# Replacements in a Small Helical Binder for a Bacterial DUF1016 N-Terminal Domain

The surface covered here is built mostly from helices, with a few loop residues at its edge. It mixes greasy patches, several of them aromatic, with polar asparagines and a cluster of positively charged arginines. It belongs to a bacterial DUF1016 N-terminal domain-containing protein, and the binder is an 80-residue helical minibinder. The structures are predicted, and the binding outcomes are computed from their interfaces; nothing here is measured, so whether any candidate really binds is unknown.

Target sequence: MKQLNKKYNDEDNMLVNDLRSIVSKARSKAFAAVNYSLVERNWRIGQRIVEEEQNGASRAEYGKHVIEVASAALTEEFGKGFSETNIRTFRKFFLIFNDLEIQQTLSAESNLPKHQTLSDESSLLPQKGQTQSAQSELRLLPWSHYERLIRVEDKKAREWYAKEAFEQGWSFRTLNRNINILYYERLLISWSI

Starting binder sequence: MFTDMLIIIEYYEGMIEDIKDPEFREQAKDLYNELLNYFIENGGDSKESLEKAIEFFEIVKEEIDEEDIKFIEEKLKELQ

The predicted pose of the binder on its target:
Amino acid sequence: MKQLNKKYNDEDNMLVNDLRSIVSKARSKAFAAVNYSLVERNWRIGQRIVEEEQNGASRAEYGKHVIEVASAALTEEFGKGFSETNIRTFRKFFLIFNDLEIQQTLSAESNLPKHQTLSDESSLLPQKGQTQSAQSELRLLPWSHYERLIRVEDKKAREWYAKEAFEQGWSFRTLNRNINILYYERLLISWSI
Amino acid sequence: MFTDMLIIIEYYEGMIEDIKDPEFREQAKDLYNELLNYFIENGGDSKESLEKAIEFFEIVKEEIDEEDIKFIEEKLKELQ
Repeated sequence: MKQLNKKYNDEDNMLVNDLRSIVSKARSKAFAAVNYSLVERNWRIGQRIVEEEQNGASRAEYGKHVIEVASAALTEEFGKGFSETNIRTFRKFFLIFNDLEIQQTLSAESNLPKHQTLSDESSLLPQKGQTQSAQSELRLLPWSHYERLIRVEDKKAREWYAKEAFEQGWSFRTLNRNINILYYERLLISWSI
Repeated sequence: MFTDMLIIIEYYEGMIEDIKDPEFREQAKDLYNELLNYFIENGGDSKESLEKAIEFFEIVKEEIDEEDIKFIEEKLKELQ
């Protein structure tokens, strides 16, 4: 099938590079979509775990049982990735990021448009400029970032790192390094004096 | 496994931007895109994806700093 060892001229090199870019960008988009889908999945798993624990009347032994059952069942059906440690991580993720801002972001992403005839008479949405004024633009990071952020115990620091990671487009590597060196905390000292 | 592979791939993407040699950085981008292709096409937790992640690390190892090396070695060990 592929057997040619021909040199590429300049026009062929440009074509090949353009095609590589097209394929590469499609791969990056697919990877990003997987990352964001995992955020919703893991948040909703955590939500369901906490709801079940609350049904157990705050018994610590029941909460441990819930984690064990969830891990065993999900591992049996879906394979690796649902260890008890991971289930506890999803639980922690939900508890930390269940405030109004993150909860609204995840709910908006999972909201399905209703197919409704009576509601259509009140739909005045199609207007120019309806894409802005949403200061509540989606503030969704990849799962890798949230897994790191939940280990930052100080709420103000965690919120600052999440905001900066989103606004500055920090990779997971950059986020991890900045947290490790206490970047936010050092800025606070600088601003104080 | 799958989630852990996502983390290492995210780490590699950020790390490549700090490679000082521009020609090597472009070579690393090409290798990274090959790894990403294996991840998408073969399943994120496949043996092939892990082997490609290890191969990538061995090629770039001498061009990255000690903090990067330590992180990647620990993460790859957890994936095995």

In the starting model, the binder's first helix lies across the target's Phe31, Asn35, Ser144 and Phe172. Its second helix covers the target's Arg27, Ala30 and Phe31. The start of its fourth helix, with the loop just before it, faces the target's Arg173 and Arg177. Each candidate below is compared with the template, the best design so far.

1. The first candidate is Tyr11Val. Tyr11, on the binder's first helix, lies against the target's Phe172 and Arg173. Carrying Tyr11Val, the binder is predicted to form an interaction with the target that is far weaker than the template's, so the starting design stays. The model no longer places valine reliably against the target. A likely reason is that valine is smaller and has no aromatic ring to offer Phe172.

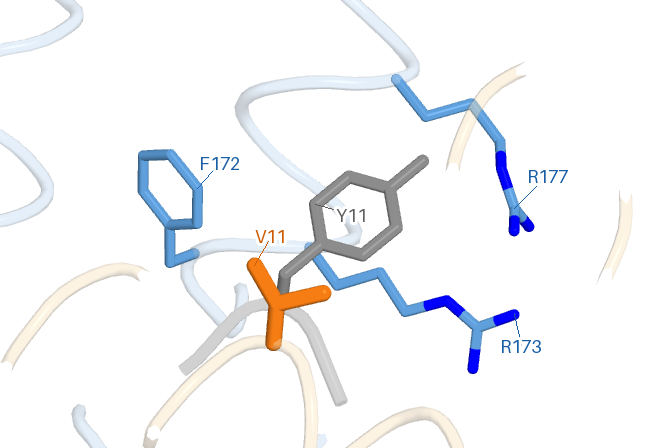
Close-up of Tyr11Val, with the old side chain in gray, the new one in orange and the target's Phe172, Arg173 and Arg177 in blue. Only one of the repeated predictions is pictured each time, with dashes for its possible hydrogen bonds; a bond that most other predictions lack is treated as absent in the text.

2. Next comes Ile40Leu + Asp65Asn + Phe71Leu. On the binder, Ile40 nestles against the target's Arg27, Ala30 and Phe31, Asp65 forms a salt bridge with Arg177, and Phe71 rests on Phe172. The affinity of this variant for the target is predicted to decrease greatly, and the template is unchanged. None of the three new side chains has a trustworthy placement. Losing the charge at 65 and the ring at 71 could both hurt, but the replacements came together, so the blame cannot be divided.

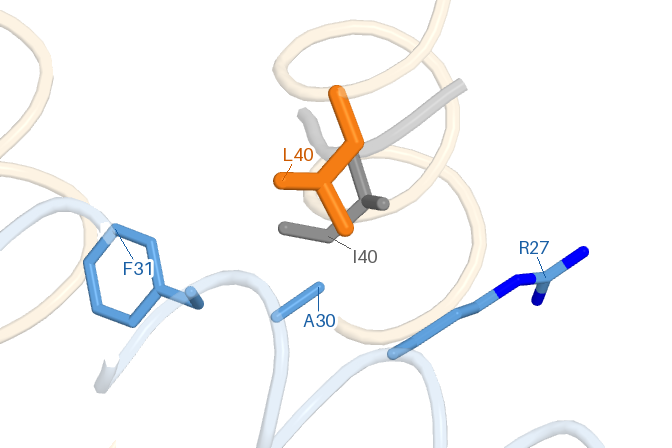
Close-up of Ile40Leu beside the target's Arg27, Ala30 and Phe31.

3. This candidate is Asn37Ser + Phe39Tyr, both on the second helix. Asn37 hydrogen-bonds to the target's Arg27 and lies against it, while Phe39 touches the target's Phe31. Under this pair, the interface with the target is predicted to become stronger, and both replacements are carried forward. Ser37 keeps the hydrogen bond to Arg27, and Tyr39 stays on Phe31. Elsewhere, the binder's Asp4 no longer sits close to the target's Glu147, which may ease a repulsion between like charges. Which replacement matters more is unresolved.

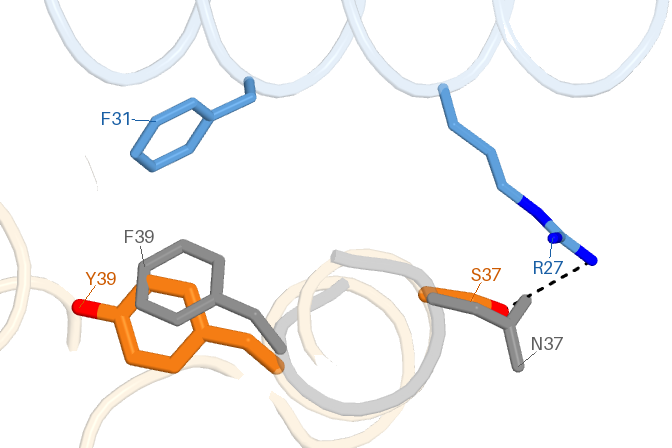
Close-up of Asn37Ser and Phe39Tyr beside the target's Arg27 and Phe31.

4. Here the replacement is Glu10Asn, on the first helix. Glu10 touches the target's Phe31 and Ser144 and hydrogen-bonds to Asn35. Compared with the template, Glu10Asn in the binder is predicted to produce roughly equivalent binding, and it is not carried forward. Asn10 keeps all of those contacts and adds a hydrogen bond to Ser144. The likely lesson is that a polar side chain is enough here, with or without a negative charge.

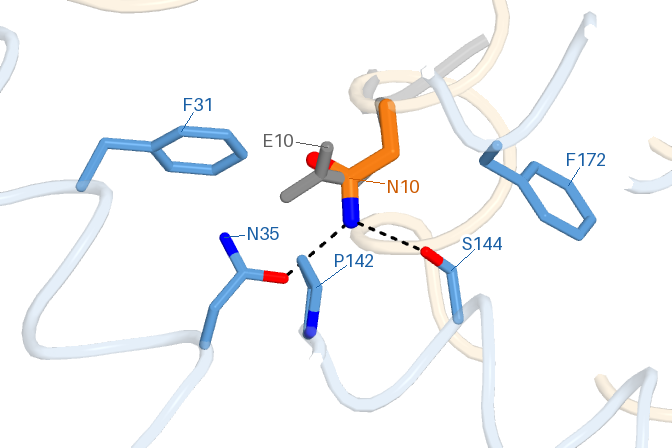
Close-up of Glu10Asn beside the target's Phe31, Asn35, Pro142, Ser144 and Phe172.

5. The next candidate, Glu67Arg + Asp68His + Phe71Tyr, changes the fourth helix. Glu67 lies along the target's Arg177 and forms a salt bridge with it, Asp68 forms salt bridges with Arg173 and Arg177, and Phe71 rests on Phe172. Predicted binding after these replacements is much weaker, and the template stays. The new side chains cannot be placed with confidence. Swapping negative charge for a positive arginine and a histidine beside the target's arginines probably costs attraction, though the share due to each replacement is unknown.

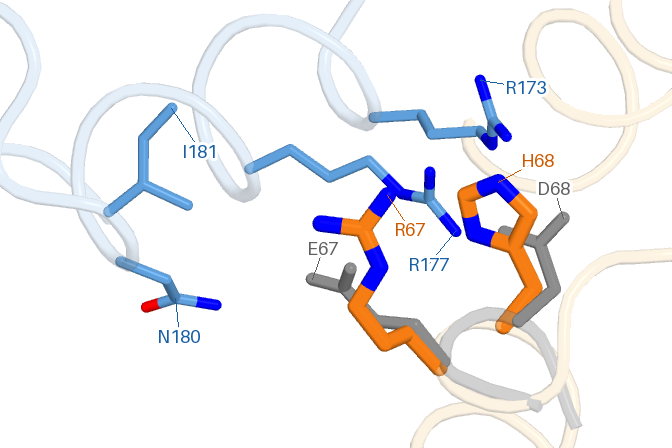
Close-up of Asp68His and Glu67Arg, with the variant laid onto the earlier design's pose, beside the target's Arg173, Arg177, Asn180 and Ile181.

6. Three first-helix replacements arrive together: Asp4Glu + Leu6Asn + Glu10Asn. Asp4 only grazes the target's Asn86. Leu6 sits against Phe31, Asn35 and Trp143, and Glu10 has the contacts described earlier. Against the target, this variant is predicted to perform better than the template, and all three replacements are carried forward. Glu4 now hydrogen-bonds to Asn86. Asn6 hydrogen-bonds to Asn35 and touches Leu38, giving up Phe31 and Trp143. Beyond the edited positions, Thr3 gains a hydrogen bond to Arg41 and Asp65 a salt bridge with Arg173. Since Glu10Asn alone changed little on this same template, the gain probably needs Asp4Glu, Leu6Asn or the combination.

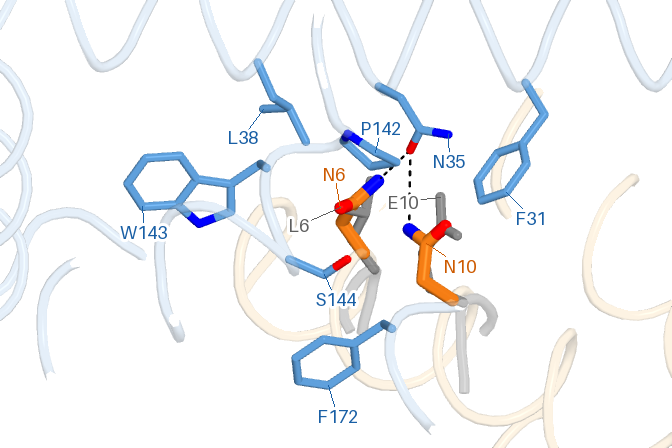
Close-up of Glu10Asn and Leu6Asn beside the target's Phe31, Asn35, Leu38, Pro142, Trp143, Ser144 and Phe172.

7. Leu36Ala is a single replacement on the second helix, where Leu36 fits against the target's Arg27 and Phe31. Carrying Leu36Ala, the binder is predicted to form an interaction far weaker than the template's, and leucine is kept. The alanine has no dependable position against the target. Its much smaller side chain probably leaves too little greasy surface to cover Phe31.

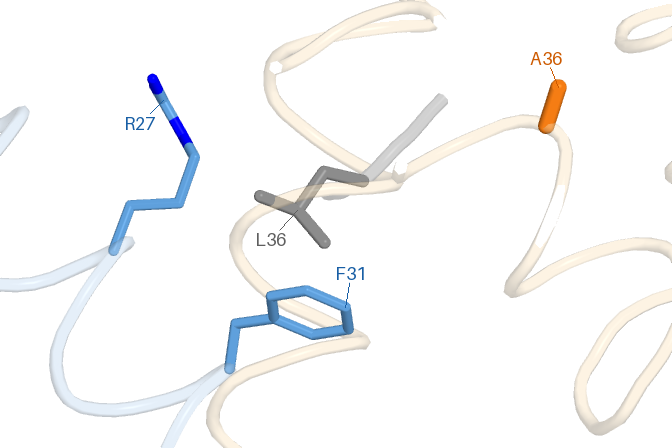
Close-up of Leu36Ala, with the variant laid onto the earlier design's pose, beside the target's Arg27 and Phe31.

8. Asp68Asn tests one fourth-helix position by itself. Asp68 forms salt bridges with the target's Arg173 and Arg177. The affinity of the Asp68Asn variant for the target is predicted to drop sharply, and the template is unchanged. Asn68 merely brushes the target's Asn176. The binder's Glu67 also loses its hold on Arg177, and Asp65 its salt bridge with Arg173. Asparagine is close to aspartate in size but uncharged, so the missing negative charge is the likely cause.

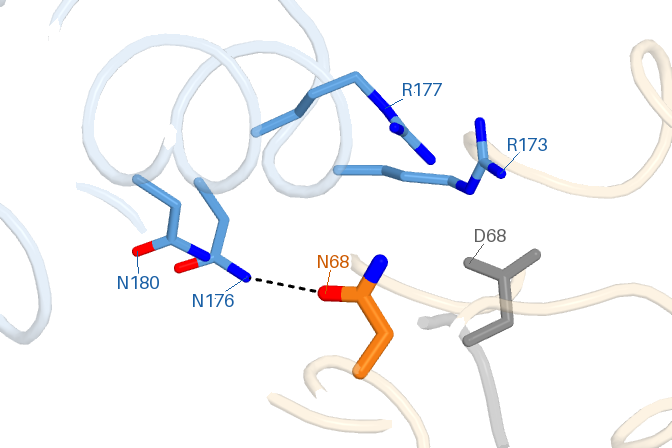
Close-up of Asp68Asn beside the target's Arg173, Asn176, Arg177 and Asn180.

9. Phe24Val falls on the second helix, at a position with no lasting contact to the target. Under Phe24Val, the interface with the target is predicted to become stronger, and the replacement is carried forward. Val24 does not touch the target either. Elsewhere, the binder's Glu67 gains a hydrogen bond to Asn180, while Asp18 no longer lies against Arg173 and Asp65 gives up its salt bridge with Arg173. These mixed changes do not clearly explain the gain.

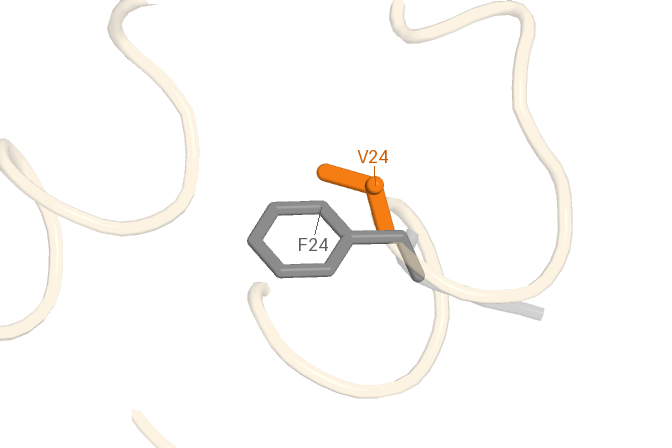
Close-up of Phe24Val, where no target residue is close enough to be drawn.

10. The second helix is changed twice in Asn33Lys + Leu36Ala. Asn33 just reaches the target's Arg27, and Leu36 covers Arg27 and Phe31. Compared with the template, this pair is predicted to produce much looser binding, and neither replacement is kept. Neither new side chain is reliably placed. The loss of leucine's bulk is a likely contributor, as alanine at 36 fared badly alone on the earlier template; the effect of Lys33 remains hidden.

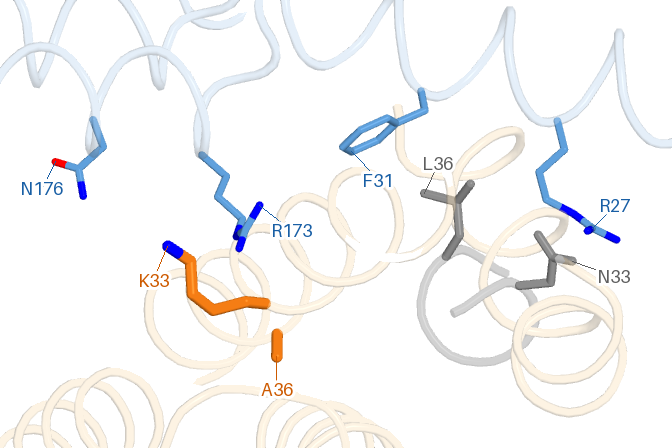
Close-up of Leu36Ala and Asn33Lys, with the variant laid onto the earlier design's pose, beside the target's Arg27, Phe31, Arg173 and Asn176.

11. Asn33Lys + Glu34Ser + Leu36Ala adds a replacement at Glu34, which has no steady contact with the target. Asn33 and Leu36 start from the contacts just described. Predicted binding after this trio is much weaker, and the template stands. Again the model gives no firm position for the new side chains. The small alanine is once more a plausible cause, but this candidate cannot separate the three effects.

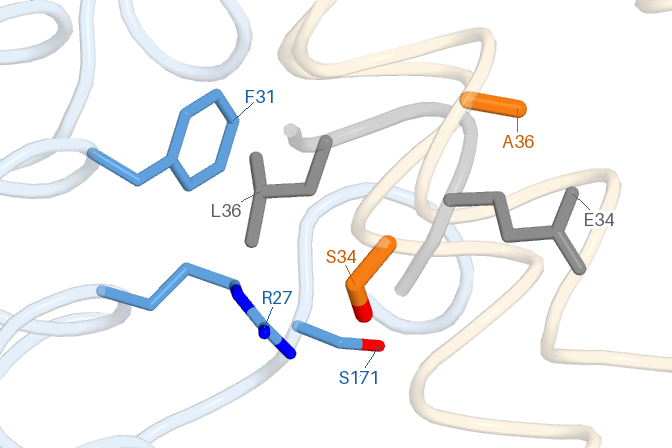
Close-up of Leu36Ala and Glu34Ser, with the variant laid onto the earlier design's pose, beside the target's Arg27, Phe31 and Ser171.

12. Leu36Ala now appears alone on the current template, which carries Val24. Leu36 still lies against the target's Arg27 and Phe31. Against the target, the Leu36Ala variant is predicted to perform far worse than the template, so leucine remains. Alanine's contacts are too uncertain to read. Because the replacement stands alone, the result supports the inference that leucine's larger greasy side chain is needed here.

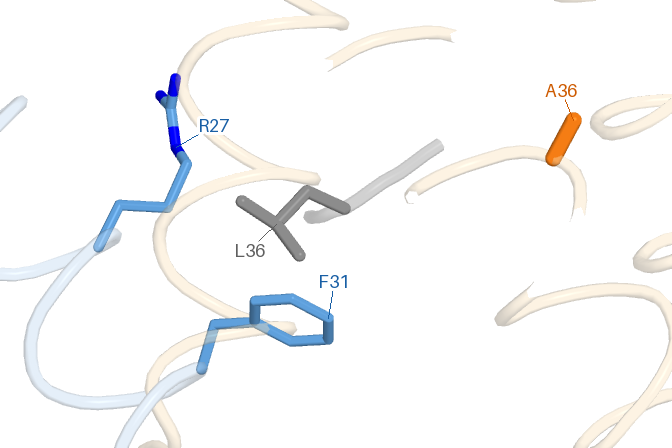
Close-up of Leu36Ala, with the variant laid onto the earlier design's pose, beside the target's Arg27 and Phe31.

13. Ile19Leu + Asn33Lys + Leu36Ala brings in Ile19, a loop residue without steady target contact, alongside the familiar Asn33 and Leu36. Carrying these replacements, the binder is predicted to form an interaction far weaker than the template's, and none is kept. No new contact can be assigned with confidence. Leu36Ala alone is enough to account for a large loss, leaving Ile19Leu and Asn33Lys unjudged.

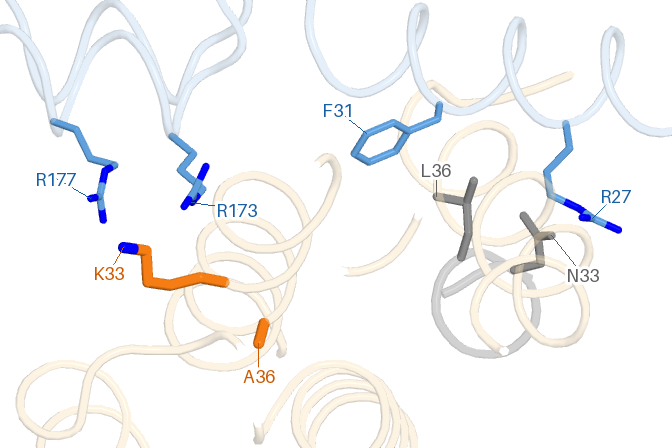
Close-up of Leu36Ala and Asn33Lys, with the variant laid onto the earlier design's pose, beside the target's Arg27, Phe31, Arg173 and Arg177.

14. Tyr32Gln + Ser37Arg + Ile40Ser spans the second helix. Tyr32 skims the target's Phe31, Ser37 hydrogen-bonds to Arg27, and Ile40 lies against Ala30 and Phe31. The variant's affinity for the target is predicted to decrease greatly, and the template is retained. The binder settles in a different pose, where Gln32 and Arg37 have no steady target contact and Ser40 meets Ala32. A positive charge at 37 and a small polar side chain at 40 both seem poorly suited to the original site, but their effects are not separated.

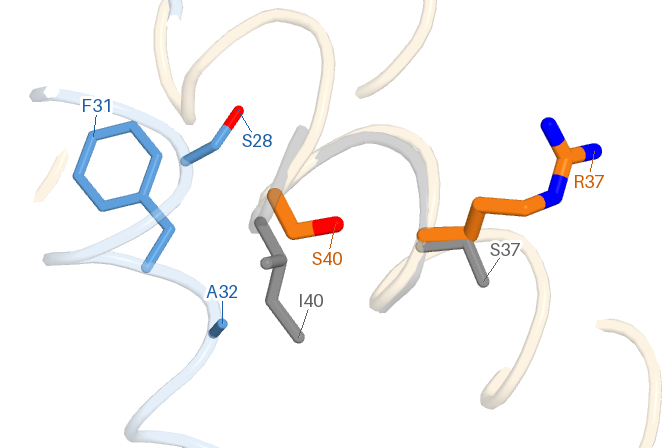
Close-up of Ile40Ser and Ser37Arg, with the old binder laid onto the new pose, beside the target's Ser28, Phe31 and Ala32.

15. Glu34Ser is tried by itself. Glu34, on the second helix, has no steady contact with the target. Under Glu34Ser, the interface is predicted to become neither clearly stronger nor clearly weaker, and the replacement is not carried forward. Ser34 makes no steady contact either, which fits the small effect.

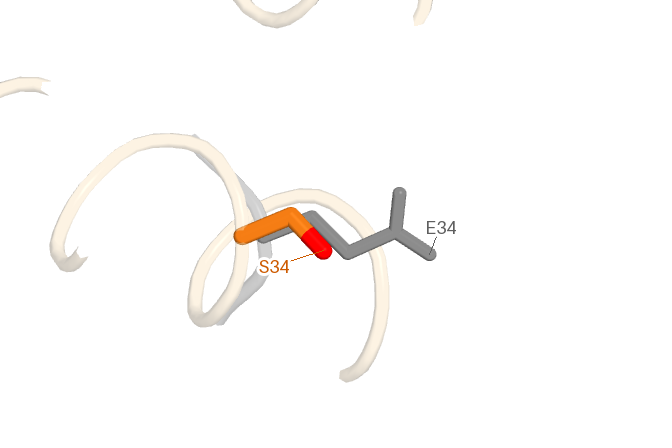
Close-up of Glu34Ser, where no target residue is close enough to be drawn.

16. Ser49Ile sits on the third helix, away from the target. Compared with the template, it is predicted to produce about equivalent binding, and Ser49 stays. Ile49 also lacks steady target contact, so its added greasy bulk probably has nothing on the target to engage.

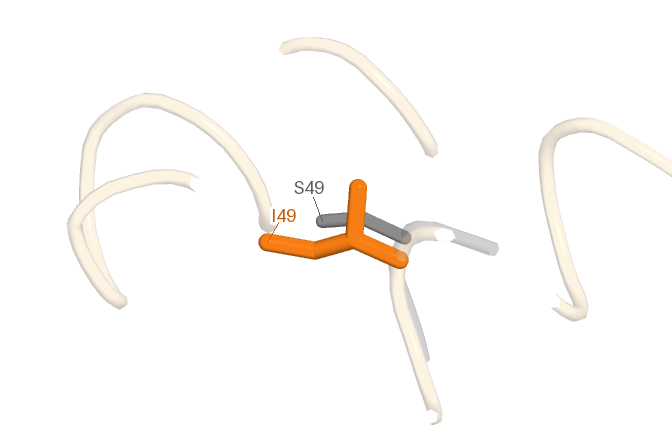
Close-up of Ser49Ile, where no target residue is close enough to be drawn.

The best design overall is the Phe24Val candidate, which also carries Asp4Glu, Leu6Asn, Glu10Asn, Asn37Ser and Phe39Tyr. It is predicted to bind far better than the starting design.

Final binder sequence: MFTEMNIIINYYEGMIEDIKDPEVREQAKDLYNELLSYYIENGGDSKESLEKAIEFFEIVKEEIDEEDIKFIEEKLKELQ

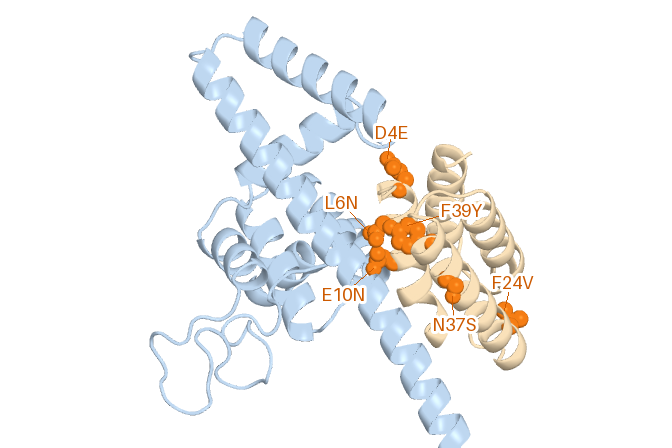
The whole final complex, with the target in pale blue, the binder in pale orange and the side chains that differ from the start as orange spheres.

What does this target want from a binder? The predictions favor negative charge facing its Arg173 and Arg177. The clearest case is binder position 68, where aspartate is favored and even uncharged asparagine costs a great deal. Glu67 and Asp65 also pair with these arginines, so keeping them acidic is sensible, though their replacements were tested only in groups.

The greasy contacts need size and shape. Position 11 favors tyrosine over valine against Phe172, and position 36 favors leucine over alanine beside Arg27 and Phe31. Ile40 and Phe71 also look worth keeping, with less certainty, because their replacements always came with others. Position 39 accepts phenylalanine or tyrosine on Phe31.

Near Asn35, polar side chains suit the first helix: position 10 works with glutamate or asparagine, and Asn6 belongs to a favorable group. At position 37, asparagine and serine can both hydrogen-bond to Arg27, whereas arginine appeared only in a group that fared badly. Away from the interface, positions 34 and 49 tolerate change, while the benefit of valine at 24 is a reminder that contacts alone do not explain everything. The main things to avoid are removing the acid at 68, shrinking the side chains at 11 or 36, and, more tentatively, placing positive charge opposite the target's arginines.